Interviewer: The binder covers a patch of helices, strands and loops on MraZ, a bacterial transcriptional regulator. The target's sequence is MPTKAGLPFLGHFPGVIDDKGRLSVPADYRHALPPESDGMVILTPGSSNFLNVFPLHRFNAVWEKADSDVLGFASSDSLARDTALLSEAAYRQFDSQGRITVPQSLLKAAGIGREVVFMGRWNHFVIWDARAFEEYRRTQALTPGDAWKRLIDQHPKA

The starting nanobody, numbered sequentially rather than by an antibody scheme, is QVQLQESGGGLVQAGGSLRLSCAASGSIFNVLMTGWYRQAPGKQRELVAAIIRGGTTLYANSVKGRFTISRDNAANTVYLQMNSLKPEDTAVYYCNVLLGLPDQRLAAYWGQGTQVTVSS

In silico complex, binder last:
């Protein structure tokens, strides 16, 4: 039976933070949240010019297997990791217009300007500074074809 | 500040049952998520079951149908009923509470853990 845990977060979408720090979340991402979450998300800083945005039901990933690319940390000390993540984390709920208010402290810490890009990461999404996202795409991102080739070349028993 | 105390662990034979309790004391308000995690030796901590704000429950695939999480808000206590236990369930079980603070920051609290050992 398919769960009501939500759909994967895919693709990328532009966005603009307004003068009050509000940011409209793409409808595709709002619809990927299960209805039971009441639109609640947790924002944490990433390892670069982005913020992680976890639906509440997915925040457990912080305590389990921290994927360094997802969270931007590569620490095995769970106390230090938890302290760092929580010291800069905030919870937010979507308003009736599908917006969240992004804390100015998180925007400053991550170097995120008014123009942003949402990027899906399967079980959560991220908010990139738009300029930093374009640099990431130009220098470090794989094309879909290259990504598929790497997956196919990685044979568990080959 | 919140303190969490797990209880109900112990040694049990495969196929048996245990009920874990997590009693919370202190200033309990605006619980965004609460539940149970486990960690076996040499492994990373993993989610077992959680109740999120709004009442939705989450379960690890390995425990669905066997474990049931529940909550008594009047007693500030979260329970994990564990049935049909398997040796693979052997771990230290930790309860966790994630609070939303009035300034929309977060606070997380962990218990010290209770050992569950399932013998074959």
């Amino acid at each position: 039976m398919p769960t009501k845990a939500g759909l994967p977060f895919l693709g990328h979408f532009p966005g603009v933070i307004d003068d009050k720090g509000r940011l409209s979340v793409p409808a595709d991402y709002r619809h990927a949240l299960p209805p039971e979450s009441d639109g609640m998300v947790i924002l944490t800083p990433g390892s670069s010019n982005f913020l992680n945005v976890f639906p509440l039901h997915r925040f457990n990933a912080v305590w389990e297997k921290a994927d360094s690319d997802v969270l931007g940390f590569a620490s095995s000390d769970s106390l230090a990791r938890d302290t760092a993540l929580l010291s800069e984390a905030a919870y937010r709920q979507f308003d009736s217009q599908g917006r969240i208010t992004v804390p100015q402290s998180l925007l400053k810490a991550a170097g995120i300007g008014r123009e942003v890009v949402f990027m899906g990461r399967w079980n959560h999404f991220v908010i990139w500074d738009a300029r930093a996202f374009e640099e990431y795409r130009r220098t470090q991102a794989l094309t879909p074809g290259d990504a598929w080739k790497r997956l196919i070349d990685q044979h568990p028993k080959a | 500040q919140v303190q969490l105390q797990e209880s109900g662990g112990g040694l049990v034979q495969a196929g048996g049952s245990l009920r874990l309790s997590c009693a919370a004391s202190g200033s309990i308000f605006n619980v965004l998520m609460t539940g149970w995690y486990r960690q076996a030796p040499g492994k990373q901590r993993e989610l077992v079951a959680a109740i999120i704000r709004g009442g939705t429950t989450l379960y690890a695939n390995s425990v669905k149908g066997r474990f049931t999480i529940s909550r008594d808000n009047a007693a500030n206590t979260v329970y994990l009923q564990m049935n049909s236990l398997k040796p693979e369930d052997t771990a230290v079980y930790y309860c966790n509470v994630l609070l939303g603070l009035p300034d929309q920051r977060l606070a997380a609290y962990w218990g010290q853990g209770t050992q569950v050992t399932v013998s074959s």

What is that surface like?

Designer: It mixes hydrophobic and aromatic side chains, including L56, F59, W63, L86 and Y91, with polar ones such as H57 and N60. All structures and outcomes here are computed, not measured.

Interviewer: The first mutant has T56L in CDR2 and L101I in CDR3. Binder T56 lies against target E36, and L101 makes a backbone hydrogen bond to target Y91. Does the pair help, hurt or stay neutral?

Designer: It is predicted to help, and becomes the working design. Leucine still meets E36, while isoleucine only grazes Y91, and binder L32 loses target M40. These contacts don't explain the gain.

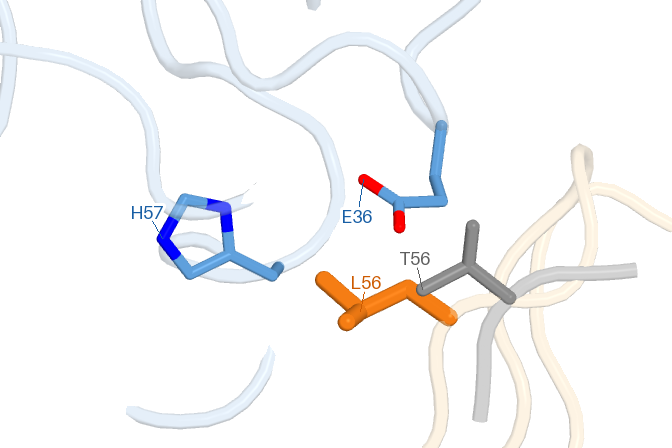
T56L near target E36 and H57, with the old side chain gray, the new one orange and target residues blue. In every panel, a dashed line is a polar contact in that particular model; the text goes by what most predictions agree on, which may be fewer bonds.

Interviewer: L58Y and L98D replace leucines resting on target H57 and F59, respectively. Tell me plainly, do they help or harm?

Designer: They harm predicted binding severely, leaving no reliable pose. Burying aspartate against a phenylalanine ring is probably costly, though the bulkier tyrosine could also be responsible.

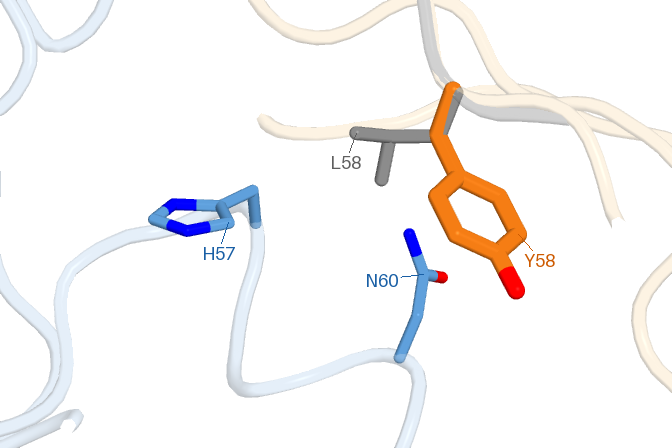
L58Y, overlaid on the earlier pose, with target H57 and N60.

Interviewer: Next come M33S and I101L. CDR1's M33 touches target F59 and N60, and I101 grazes Y91. How should this mutant rank?

Designer: Far below the working design in predicted binding. L101 regains its hydrogen bond, but serine hardly reaches N60, the pose shifts, and binder R45 loses target W63 and D67. Since L101 merely restores the starting residue, I suspect serine is too small.

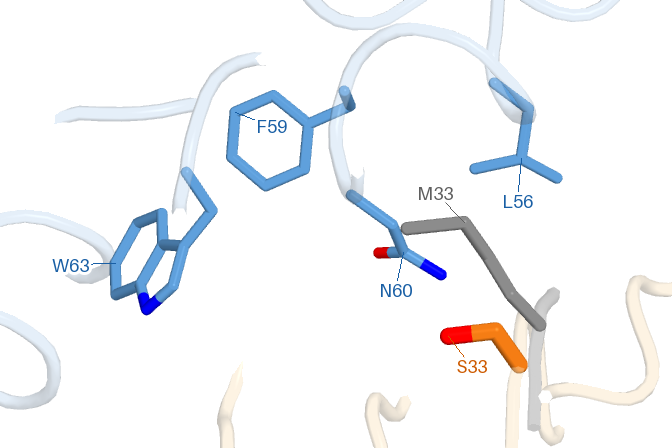
M33S beside target L56, F59, N60 and W63.

Interviewer: Binder I52 sits on target L56 and H57, and L106 nestles among I42, L86, A89 and Y91. What do I52L and L106K do to the complex?

Designer: They weaken it greatly in the prediction, and no dependable pose emerges. Lysine would put a charge into a hydrophobic pocket, the likelier cause, although the swaps aren't separated.

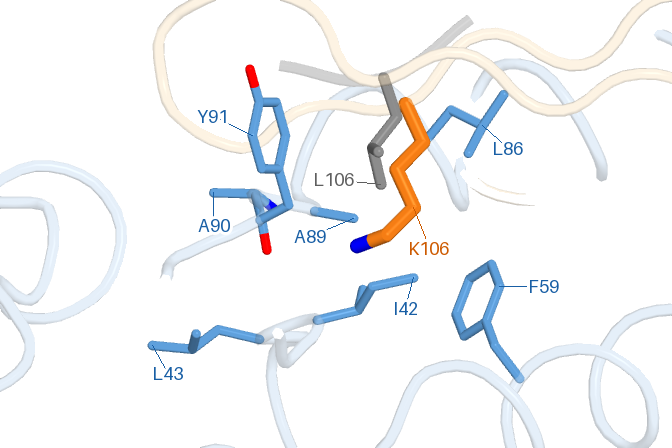
L106K, overlaid on the earlier pose, among target I42, L86, A89 and Y91.

Interviewer: Rate G54T, G100A and L106F. The glycines just brush target E36 and Y91, respectively, and L106 occupies that pocket.

Designer: They hurt predicted binding badly, with no trustworthy placement. Phenylalanine may overfill the pocket, or the loops may need backbone angles that glycine adopts most easily.

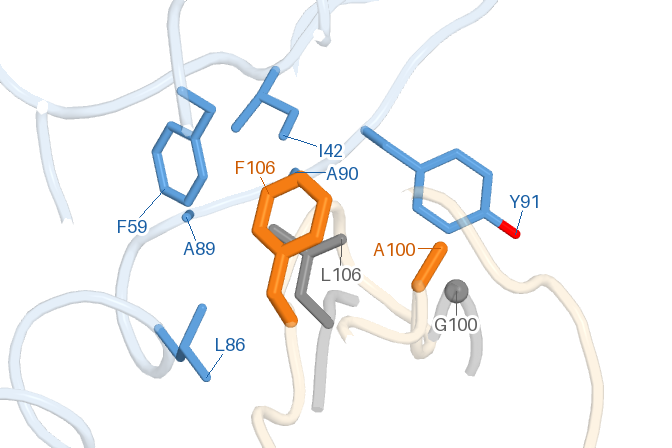
L106F and G100A, overlaid on the earlier pose, near target I42, L86 and Y91.

Interviewer: Now M33S, R53S and Q104G. M33 touches target F59 and N60, and R53 touches M40. Q104 lies along Y91 and R92, hydrogen bonding to both. Help or harm?

Designer: Heavy predicted harm, without a credible pose. All three remove side-chain bulk, so lost packing is plausible, but M33S has already appeared in a poor mutant, so I can't single out Q104G.

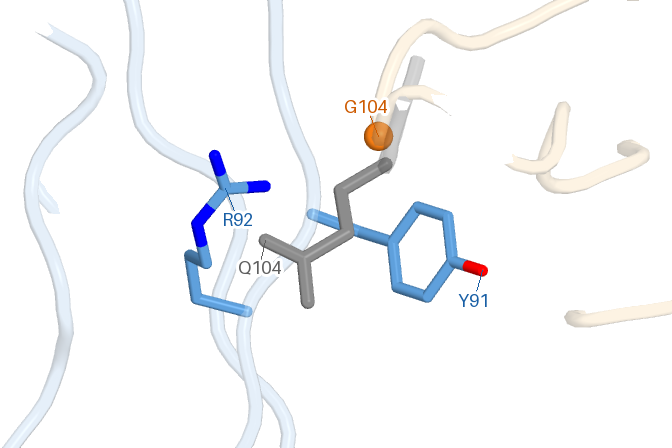
Q104G beside target Y91 and R92.

Interviewer: Where do M33Q, I101L and D103E rank together? M33 again starts on target F59 and N60, while I101 and D103 skim Y91 and R92, respectively.

Designer: About level in the prediction, so the working design stays. Glutamine rests on target L56 and hydrogen bonds to its backbone, while the other two remain marginal. Binder L106 gains A90, and R45 loses its salt bridge to D67. I101L seems tolerable, which points further toward serine in the earlier M33S and I101L pair.

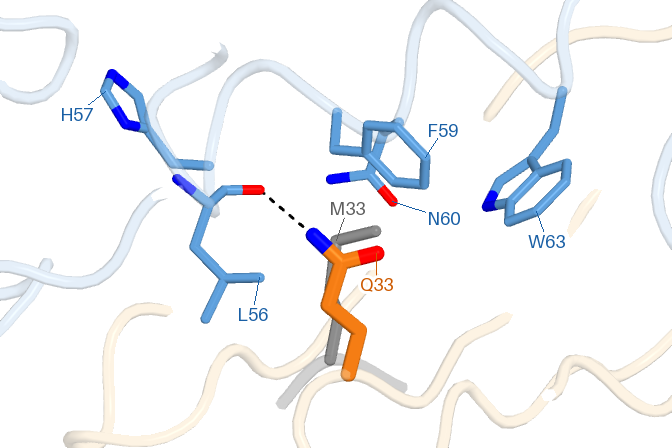
M33Q near target L56, H57, F59 and N60.

Interviewer: Binder L56 touches target E36, and Q104 holds Y91 and R92. What do L56Y and Q104Y do to the complex?

Designer: They strengthen it in the model, and both are carried forward. Y56 spreads across target A5, P34, E36 and H57. Y104 keeps the backbone-to-backbone bond with Y91 and covers A90, Y91, R92 and P103, though the other hydrogen bond, to R92, goes. The broad rings probably bury more surface, but neither can claim the gain alone.

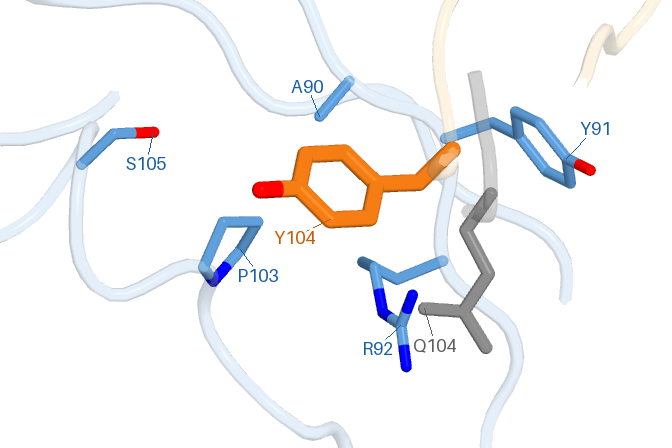
Q104Y against target A90, Y91, R92 and P103.

Interviewer: Rate M33T, T34N and A108I. In this design M33 leans on target L56, T34 has no consistent partner, and CDR3's A108 touches W63.

Designer: They are predicted to help, and all three join the working design. T33 keeps L56 and hydrogen bonds to N60, which N34 barely reaches. I108 spans W63, D82 and L86. Binder Y37 and A50 also gain contacts with N60, although a few others disappear. Better filling beside W63 and a polar partner for N60 may both contribute.

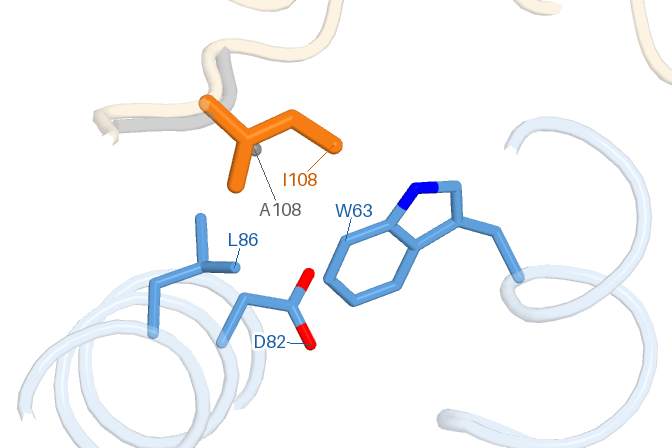
A108I beside target W63, D82 and L86.

Interviewer: G55S and A107P change residues that only graze target E36 and L86, respectively. Plainly, help or harm?

Designer: They harm predicted binding greatly, and no convincing pose remains. Such faint contacts don't explain it. Losing glycine's flexibility or adding proline's rigidity might distort a loop.

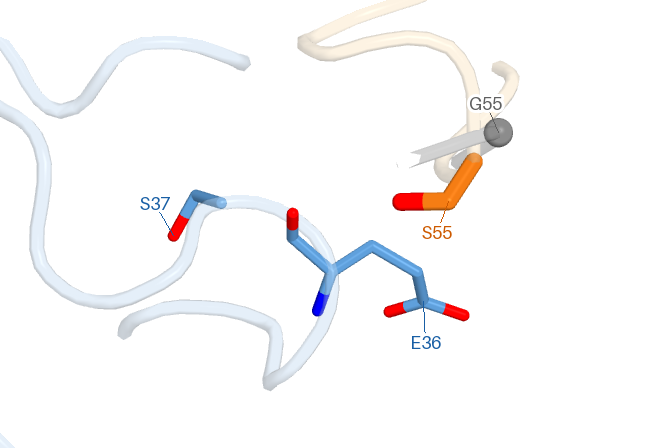
G55S, overlaid on the earlier pose, near target E36 and S37.

Interviewer: How should R53S, L58N and L106V rank? R53 now lies on target L56, L58 on H57, and L106 in its pocket, which includes A90.

Designer: Roughly level in predicted binding, so they aren't kept. Serine nearly loses L56, asparagine hydrogen bonds to the H57 backbone, and valine retains only L86 and Y91. Binder I52 gains E36. The pocket apparently tolerates a smaller aliphatic residue, perhaps with compensation from those new contacts.

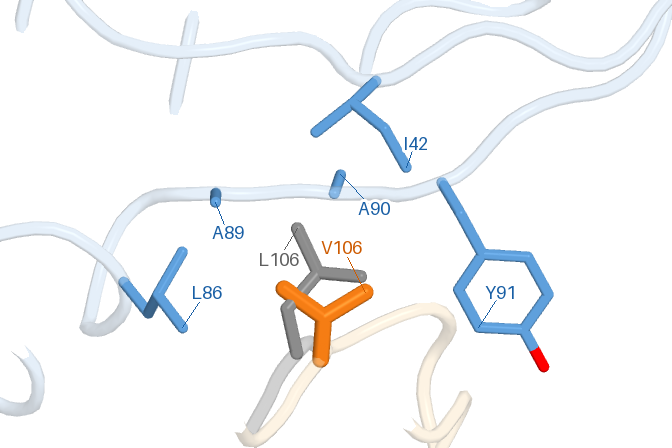
L106V among target I42, L86, A89, A90 and Y91.

Interviewer: Y56 covers target P34, E36 and H57, and I108 meets W63, D82 and L86. What do Y56S and I108L do to the complex?

Designer: They weaken it sharply in the prediction, leaving the pose unresolved. Serine gives up the ring's coverage, and leucine branches differently from isoleucine. Either might matter.

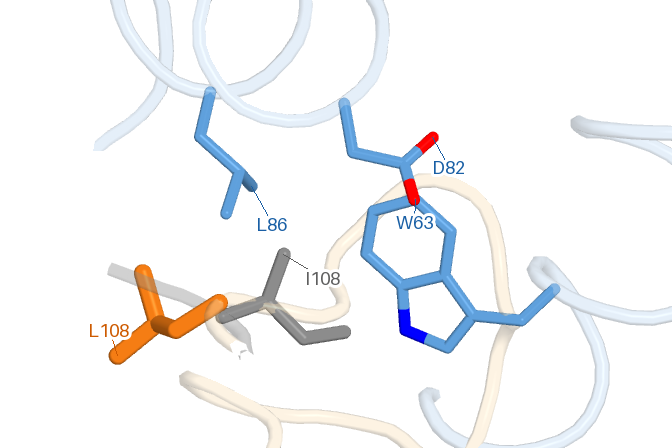
I108L, overlaid on the earlier pose, beside target W63, D82 and L86.

Interviewer: Rate L106N and I108F, which replace the pocket leucine and the isoleucine on target W63, both touching L86.

Designer: They hurt predicted binding severely, with no settled pose. Asparagine probably suits the greasy pocket poorly, and phenylalanine may crowd W63.

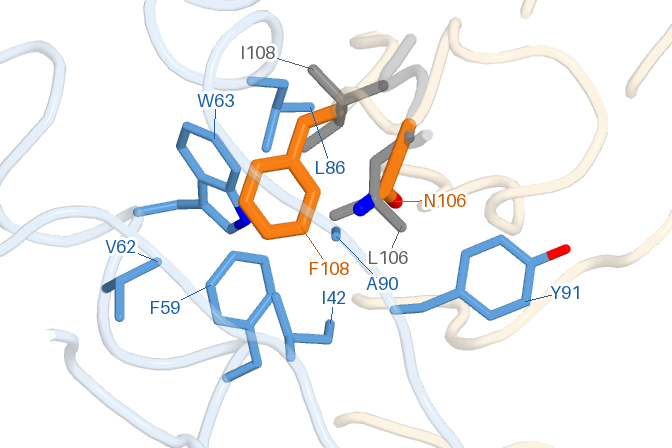
L106N and I108F, overlaid on the earlier pose, near target I42, W63, L86 and Y91.

Interviewer: N30 hydrogen bonds to target Y91, while T33 touches L56 and bonds to N60. Do N30L and T33I help or harm?

Designer: They harm predicted binding, though less drastically. L30 rests on Y91, and I33 on L56 and F59, but both hydrogen bonds vanish. Framework Y37 and R45 also lose their bonds to the target backbone, though R45 gains a salt bridge with D67. The added packing apparently fails to repay those losses.

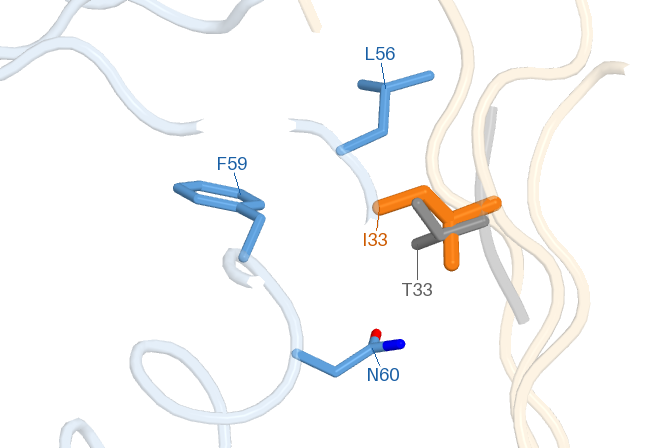
T33I beside target L56, F59 and N60.

Interviewer: Binder G35 just brushes target N60, and I108 sits against W63, D82 and L86. How should G35F with I108P rank?

Designer: Far below the working design in the prediction, with no reliable pose. Phenylalanine may not fit where glycine sat, and proline could disrupt the CDR3 backbone.

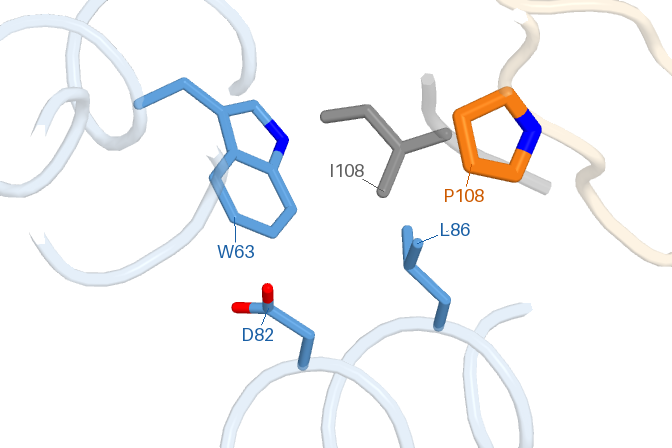
I108P, overlaid on the earlier pose, near target W63, D82 and L86.

Interviewer: Which design comes out best overall?

Designer: The one carrying M33T, T34N, T56Y, L101I, Q104Y and A108I. Its modelled interface is confident, and its predicted binding is far better than the start's. Its sequence is QVQLQESGGGLVQAGGSLRLSCAASGSIFNVLTNGWYRQAPGKQRELVAAIIRGGYTLYANSVKGRFTISRDNAANTVYLQMNSLKPEDTAVYYCNVLLGIPDYRLAIYWGQGTQVTVSS

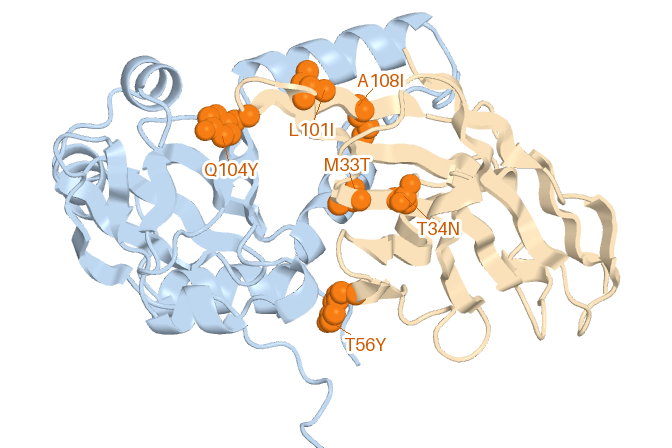
The final complex, with the target pale blue, the binder pale orange and changed side chains as orange spheres.

Interviewer: So what does this target want from a binder?

Designer: The predictions favor aliphatic side chains on its hydrophobic center: binder L106 in the pocket by target I42, L86 and Y91, L98 on F59, and I108 beside W63, backed by framework Y37 and W110. They favor tyrosines at binder positions 56 and 104, covering the H57 region and the Y91 strand, and hydrogen bonding from binder N30 to Y91 and T33 to N60.

They disfavor mutants with charge at 98, charged, polar or aromatic residues at 106, serine at 33, proline at 107 or 108, or replaced glycines near the interface. Because the swaps come in groups, each single-position preference remains an inference.